# Side chain by side chain: a nanobody meets a Pseudomonas Ig-like domain

The target is a bacterial Ig-like domain-containing protein from Pseudomonas, and the binder is a 115-residue nanobody. Every structure and binding verdict here comes from computation, with no experimental data behind it.

Target sequence: MSTSQSNAIVPTIVSVKGASGVEIANGGTTIETSVTLAGTAEPAQKVEVFDGAFAKGAAAVDPTGKWALSLTGLSVGLHSITAKALYGAGDASLPRTFTVVLNK

Starting nanobody: EVQLVESGGGLVQAGESLRLSCAASGSISGILFMGWYRQPPGKQREGVAAINSDGNTQYAESVKGRFAISKANAKNTVYLQMNSLRPEDTAVYYCKVETRYATYWGQGTQVTVSS

Structure prediction before any mutation:
């Protein structure tokens, strides 16, 4: 019988940067259609990264508890990013959002 | 307290249609998207369709052209029109509302498509 897994680290999303390396704040806007996501999770595990309802890829969590994933080809409009643990109970991060706008 | 109430599931034959509804009880603020997920027998829950707050939609490839998601003008209600149903669409279908503050799930409604 397994015991509860109450100590599993819940993933977080800590930064979103455009191709230029400039941080896009939570709820912020960008003209970039490519971003690099970074966050934390359980060391030596994996997270699955979602944009809205659909997975965009998985990322390995390094021994220090950090992960990163680059997304390309982002559509114009709102993006709501979450990271879901591929371990434990499958807990997900809070959403990190940004809006891709047309270049003015 | 917000609760999501799904309806419209059932047993149908291949090629037929069903319409799922999901209504929220109470006020929800900060909605990012609303959507439908399904859990086929013996498989993990998977996304089917979603509509975000700006009206953009997402669909799984396996349902594009057959399923349509929409939301009601009265707010906090989302629909899934499922046409040309196939046996592989058999699953428990769950409604989800993702907000800036919390995620809400319905209890699920069974859809069974016989050949």
């Amino acid at each position: 019988m397994s015991t509860s897994q109450s100590n599993a680290i819940v993933p977080t999303i800590v930064s979103v940067k455009g191709a230029s390396g400039v941080e896009i704040a939570n709820g912020g806007t960008t003209i970039e259609t490519s971003v690099t996501l970074a966050g934390t999770a359980e060391p030596a595990q994996k997270v699955e990264v979602f944009d809205g309802a659909f997975a965009k890829g998985a990322a390995a969590v390094d021994p220090t508890g950090k992960w990163a994933l680059s997304l390309t080809g982002l559509s114009v409009g709102l993006h709501s990013i979450t990271a879901k643990a591929l371990y434990g109970a499958g807990d997900a991060s809070l959403p990190r959002t940004f809006t891709v706008v047309l270049n003015k | 307290e917000v609760q999501l109430v799904e309806s419209g599931g059932g047993l149908v034959q291949a090629g037929e249609s069903l319409r799922l509804s999901c209504a929220a009880s109470g006020s929800i603020s900060g909605i990012l998207f609303m959507g439908w997920y399904r859990q086929p027998p013996g498989k993990q829950r998977e996304g089917v369709a979603a509509i975000n707050s700006d009206g953009n939609t997402q669909y799984a490839e396996s349902v594009k052209g057959r399923f349509a998601i929409s939301k009601a003008n009265a707010k906090n209600t989302v629909y899934l029109q499922m046409n040309s149903l196939r046996p592989e669409d058999t699953a428990v279908y769950y409604c989800k509302v993702e907000t800036r503050y919390a995620t809400y799930w319905g209890q699920g409604t069974q859809v069974t498509v016989s050949s």

Residues are numbered sequentially along each chain, without an antibody numbering scheme.

In the starting model, the nanobody's CDR1 places L32 against target S80, P95 and T97, and F33 against target G52, A53 and S80. From CDR2, D54 hydrogen-bonds to the backbone of target L78, while Q58 bonds to the backbone of target D51 and A53 and leans on F54. Framework residues Y37 and A60 meet target A53 and F54, respectively, and CDR3 rests E98 on target P95.

Each variant makes one swap in the nanobody and is compared with the baseline, the best design so far.

## Across the three CDRs

L32F puts an aromatic ring in place of the leucine lying on target S80, P95 and T97. Following this swap, the complex shows severely impaired predicted binding. No reliable pose emerges, perhaps because a rigid ring fits this spot less well than a branched chain.

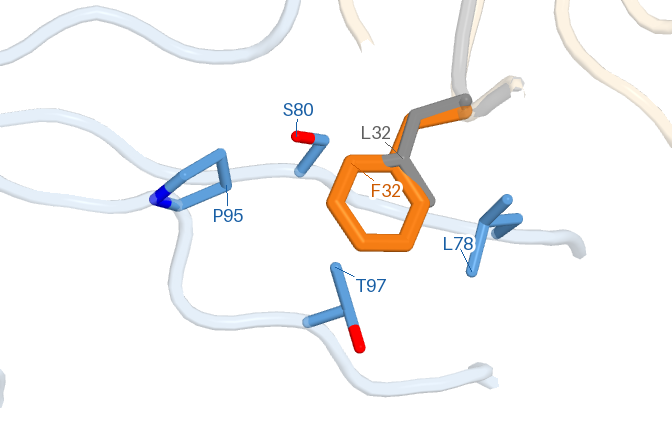
L32F beside target L78, S80, P95 and T97, with the old side chain gray, the new one orange and target residues blue. Here and below, any dashes link polar atoms that lie close in one sampled model; the text goes by what most predictions agree on, which may be fewer bonds.

Q58N shortens the glutamine that bonds to the backbone of target D51 and A53 and touches F54. Set against the baseline, its modelled binding is far inferior. The placement becomes uncertain, and the shorter amide probably cannot reach the same backbone atoms.

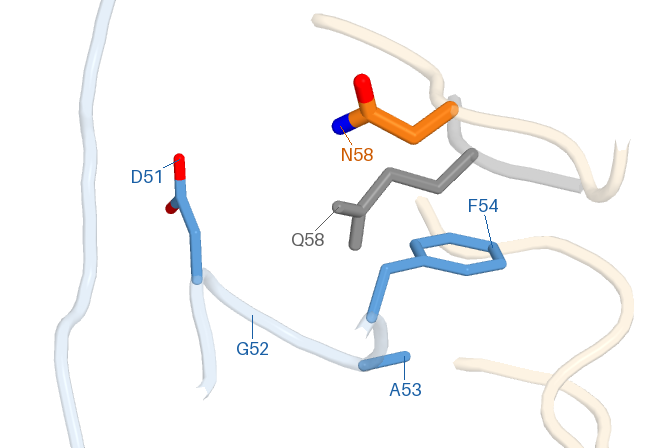
Q58N with target D51, G52, A53 and F54.

E98D trims the acid resting on target P95. Predicted affinity falls sharply. There is no dependable pose to inspect, but aspartate keeps the charge while offering less chain to lay against the proline.

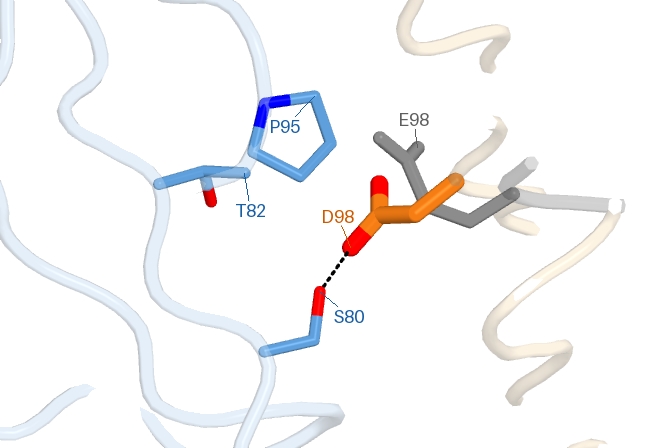
E98D near target S80, T82 and P95.

N52D adds a negative charge to a residue that only grazes target L78. The complex shows much weaker computed binding. The nanobody finds no settled position, possibly because a charge is costly to bury beside a leucine.

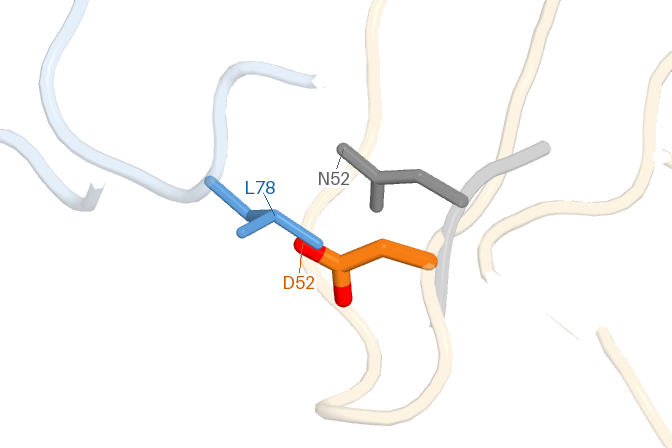
N52D next to target L78.

E98Q replaces the acid on target P95 with an amide of the same length. Its predicted binding proves superior, and it becomes the baseline. Q98 still lies on P95, so the likely benefit is keeping that reach without having to strip water from a charged group.

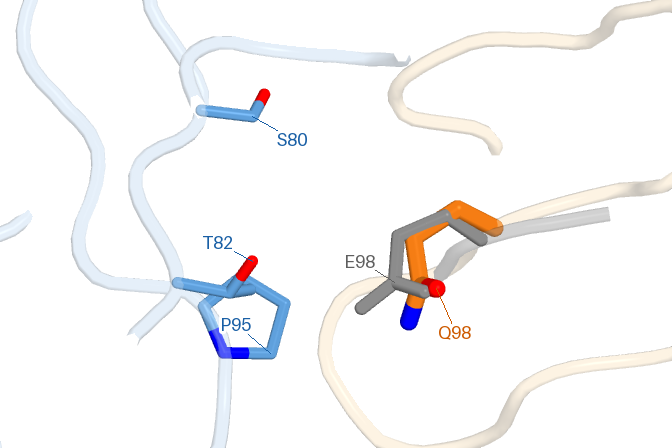
E98Q with target S80, T82 and P95.

## Along CDR3

A102S adds a hydroxyl to a residue with no lasting target contact. Modelled affinity falls steeply. The serine also stays off the target, but elsewhere Q58 loses its bond to the target's A53 backbone and A60 leaves target F54. The effect appears indirect, perhaps through the shape of CDR3.

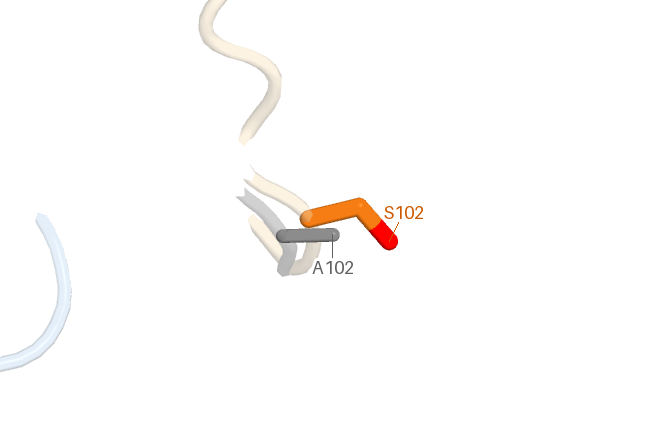
A102S, with no target residue close enough to draw.

T103S removes a methyl group from another residue without a consistent partner on the target. The complex shows impaired predicted binding. Serine gains no steady contact either, so the contacts do not explain the drop.

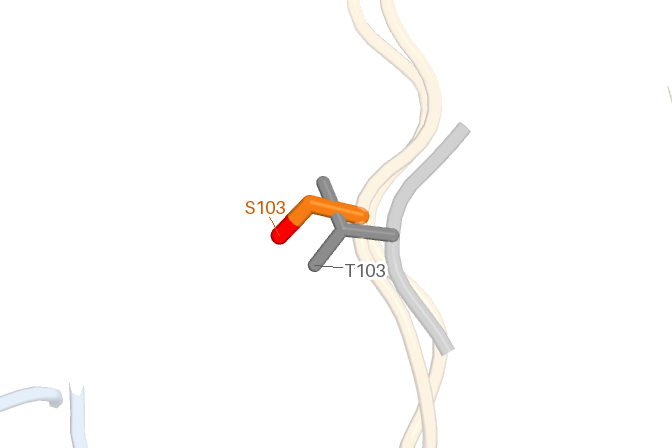
T103S, with no target residue within drawing range.

Q98Y puts a large aromatic where glutamine meets target P95. Its computed binding is inferior to the baseline's. The pose shifts, with Y98 lying against target F50 and A92 and hydrogen-bonding to T82. New backbone bonds link nanobody Y37 to target A53 and nanobody R100 to target A92. However, L32 leaves target T97, Y37 stops packing on A53, and N52 loses a bond it makes in the baseline to the target's L78 backbone. The new contacts apparently do not repay those given up.

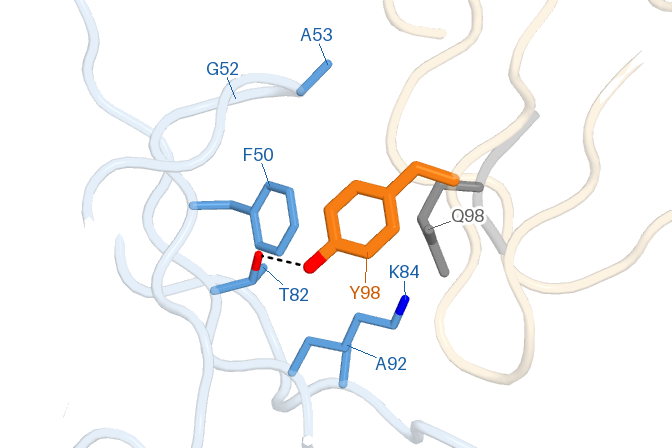
Q98Y with target F50, G52, A53, T82, K84 and A92, the old binder overlaid on the new pose.

## CDR2 beside the target's V76 to L78 stretch

N56M replaces an asparagine that, in the baseline, hydrogen-bonds to the backbone of target V76. Predicted affinity falls a long way. No convincing pose remains, plausibly because methionine cannot stand in for the amide as a backbone partner.

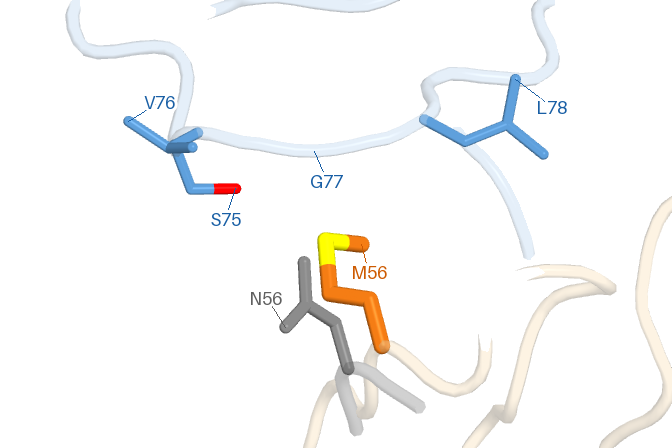
N56M alongside target S75, V76, G77 and L78.

D54E lengthens the acid bonded to the backbone of target L78. Modelled binding is essentially unchanged, and the baseline keeps D54. Glutamate preserves the bond and packs against target G77 and L78, but N56 loses its bond to V76. Gain and loss may simply cancel.

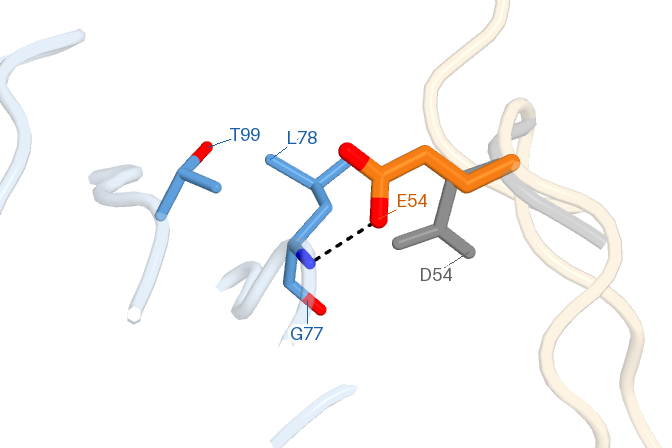
D54E with target G77, L78 and T99.

## CDR1 and the flanks of the interface

L32Y sets a phenol ring where the baseline's leucine covers target P95 and T97. Its predicted binding is far inferior. As with phenylalanine, the pose is unresolved, suggesting that a hydroxyl does nothing to make a ring fit here.

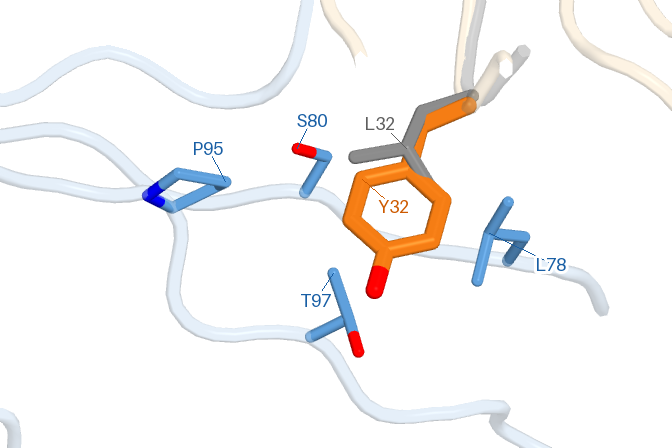
L32Y near target L78, S80, P95 and T97.

Y59T shrinks a CDR2 residue that just brushes target F54. Computed affinity stays about level, and Y59 is retained. Threonine brushes F54 too, so the ring seems to contribute little.

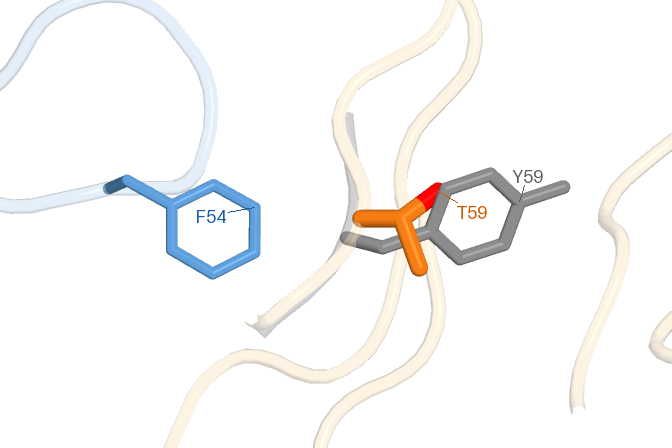
Y59T beside target F54.

T103D brings a charge to the CDR3 threonine that has no steady target contact. The complex shows greatly impaired predicted binding. D103 forms a salt bridge with target K84 in a shifted pose, where Y37 and R100 bond to the backbone of target A53 and A92, respectively. Meanwhile, L32 comes off target P95 and T97, and F33 off S80. Losing that CDR1 packing probably outweighs the salt bridge. With serine also faring worse, threonine may help hold the loop's shape.

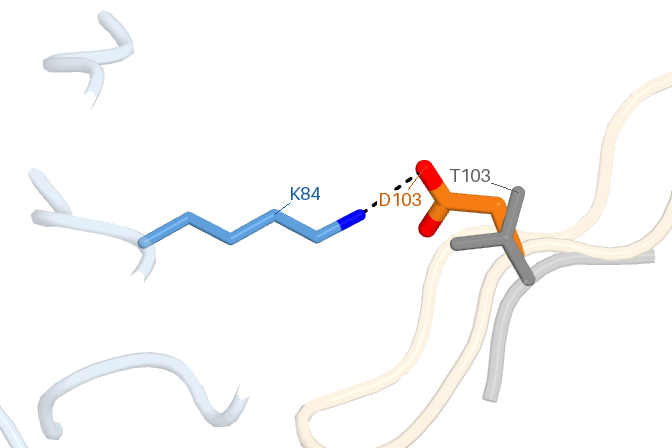
T103D with target K84, the old binder overlaid on the new pose.

## Around target L78, F54 and P95

N52L exchanges the asparagine bonded to the backbone of target L78 for a hydrophobic side chain. Its modelled binding is far superior, and it joins Q98 in the baseline. L52 packs against L78, and nanobody D54 now does so too. Taken with the aspartate result, this suggests that covering the target's leucine is worth more than a polar contact from this position.

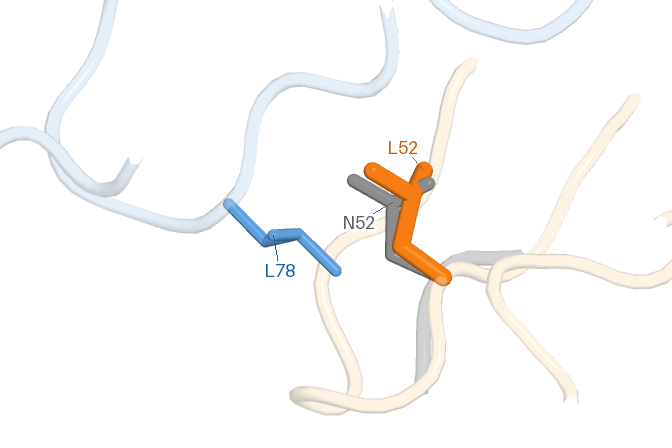
N52L against target L78.

Q58F installs a ring in place of the glutamine that touches target F54 and bonds to the D51 and A53 backbone. Predicted affinity plunges. No trustworthy pose forms. Asparagine has the amide without the reach, and phenylalanine the size without the amide, so the site likely needs both.

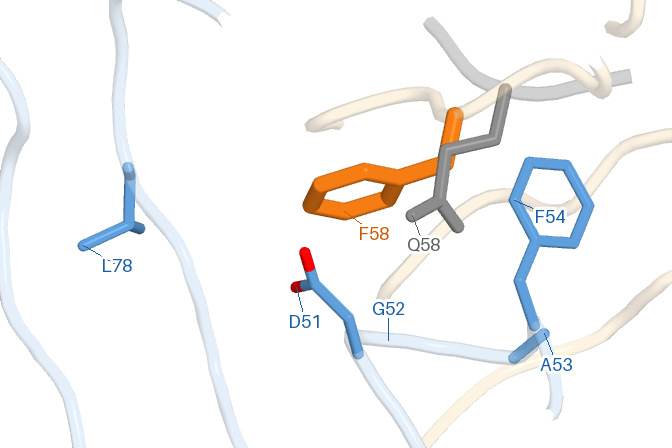
Q58F with target D51, G52, A53, F54 and L78.

L32S makes the residue on target P95 and T97 small and polar. The complex shows far poorer computed binding. Serine only skims target L78, S80 and T97, and the P95 contact is gone. Alongside the aromatic swaps, this points to a need for medium-sized hydrophobic bulk.

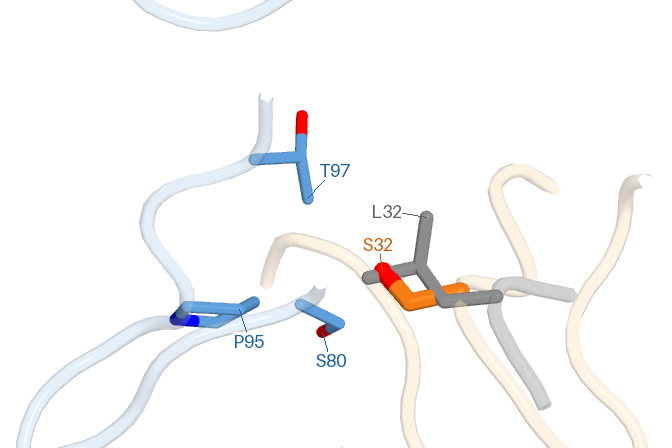
L32S near target S80, P95 and T97.

Y59T returns, now with L52 in place, at the tyrosine that lightly touches target F54. Its predicted binding is practically indistinguishable from the baseline's, which keeps Y59. The contact remains marginal, again suggesting a tolerant position.

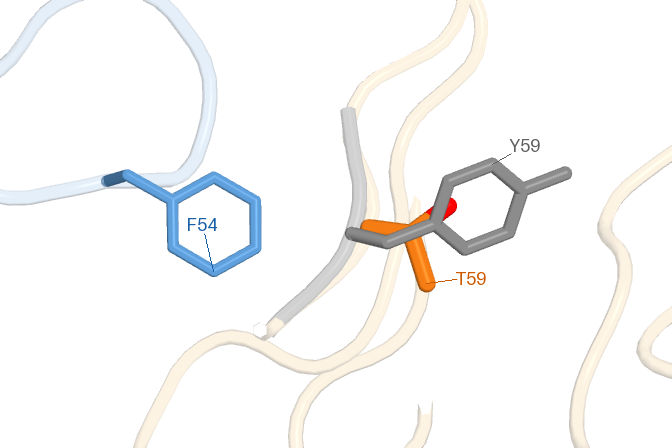
Y59T and target F54 in the L52 background.

## What this target wants

The best design carries E98Q and N52L. It has a confidently modelled interface and far better predicted binding than the starting nanobody.

Final nanobody: EVQLVESGGGLVQAGESLRLSCAASGSISGILFMGWYRQPPGKQREGVAAILSDGNTQYAESVKGRFAISKANAKNTVYLQMNSLRPEDTAVYYCKVQTRYATYWGQGTQVTVSS

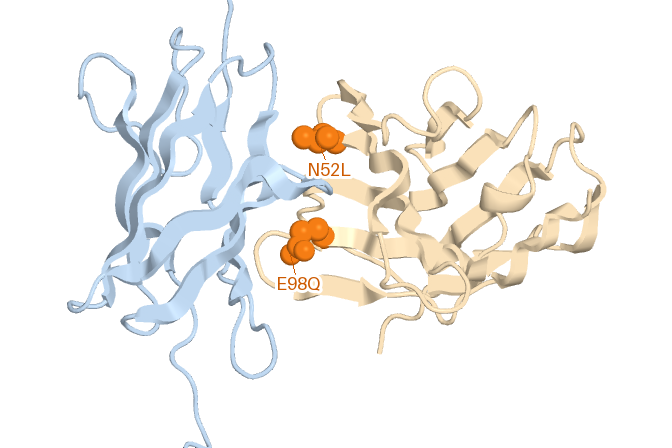
The final complex, with the target pale blue, the nanobody pale orange and the side chains that differ from the start as orange spheres.

The predictions favor leucine at nanobody position 52 to cover target L78, and at 32 to cover P95 and T97. At 98, they favor a neutral glutamine on P95 over either acid or tyrosine. Nanobody F33, Y37 and A60 complete the packing around target G52, A53, F54 and S80, though none was varied.

The hydrogen bonds go to the target's backbone, and the predictions favor keeping their donors and acceptors: Q58 for target D51 and A53, N56 for V76, and either acid at 54 for L78. Position 59 accepts tyrosine or threonine.

The models argue against rings or serine at 32, an acid at 52, methionine at 56, and a shorter or aromatic residue at 58. They also favor leaving A102 and T103 alone, although neither steadily touches the target. A new salt bridge or aromatic contact appears to be a poor trade when it pulls CDR1 away from its packing.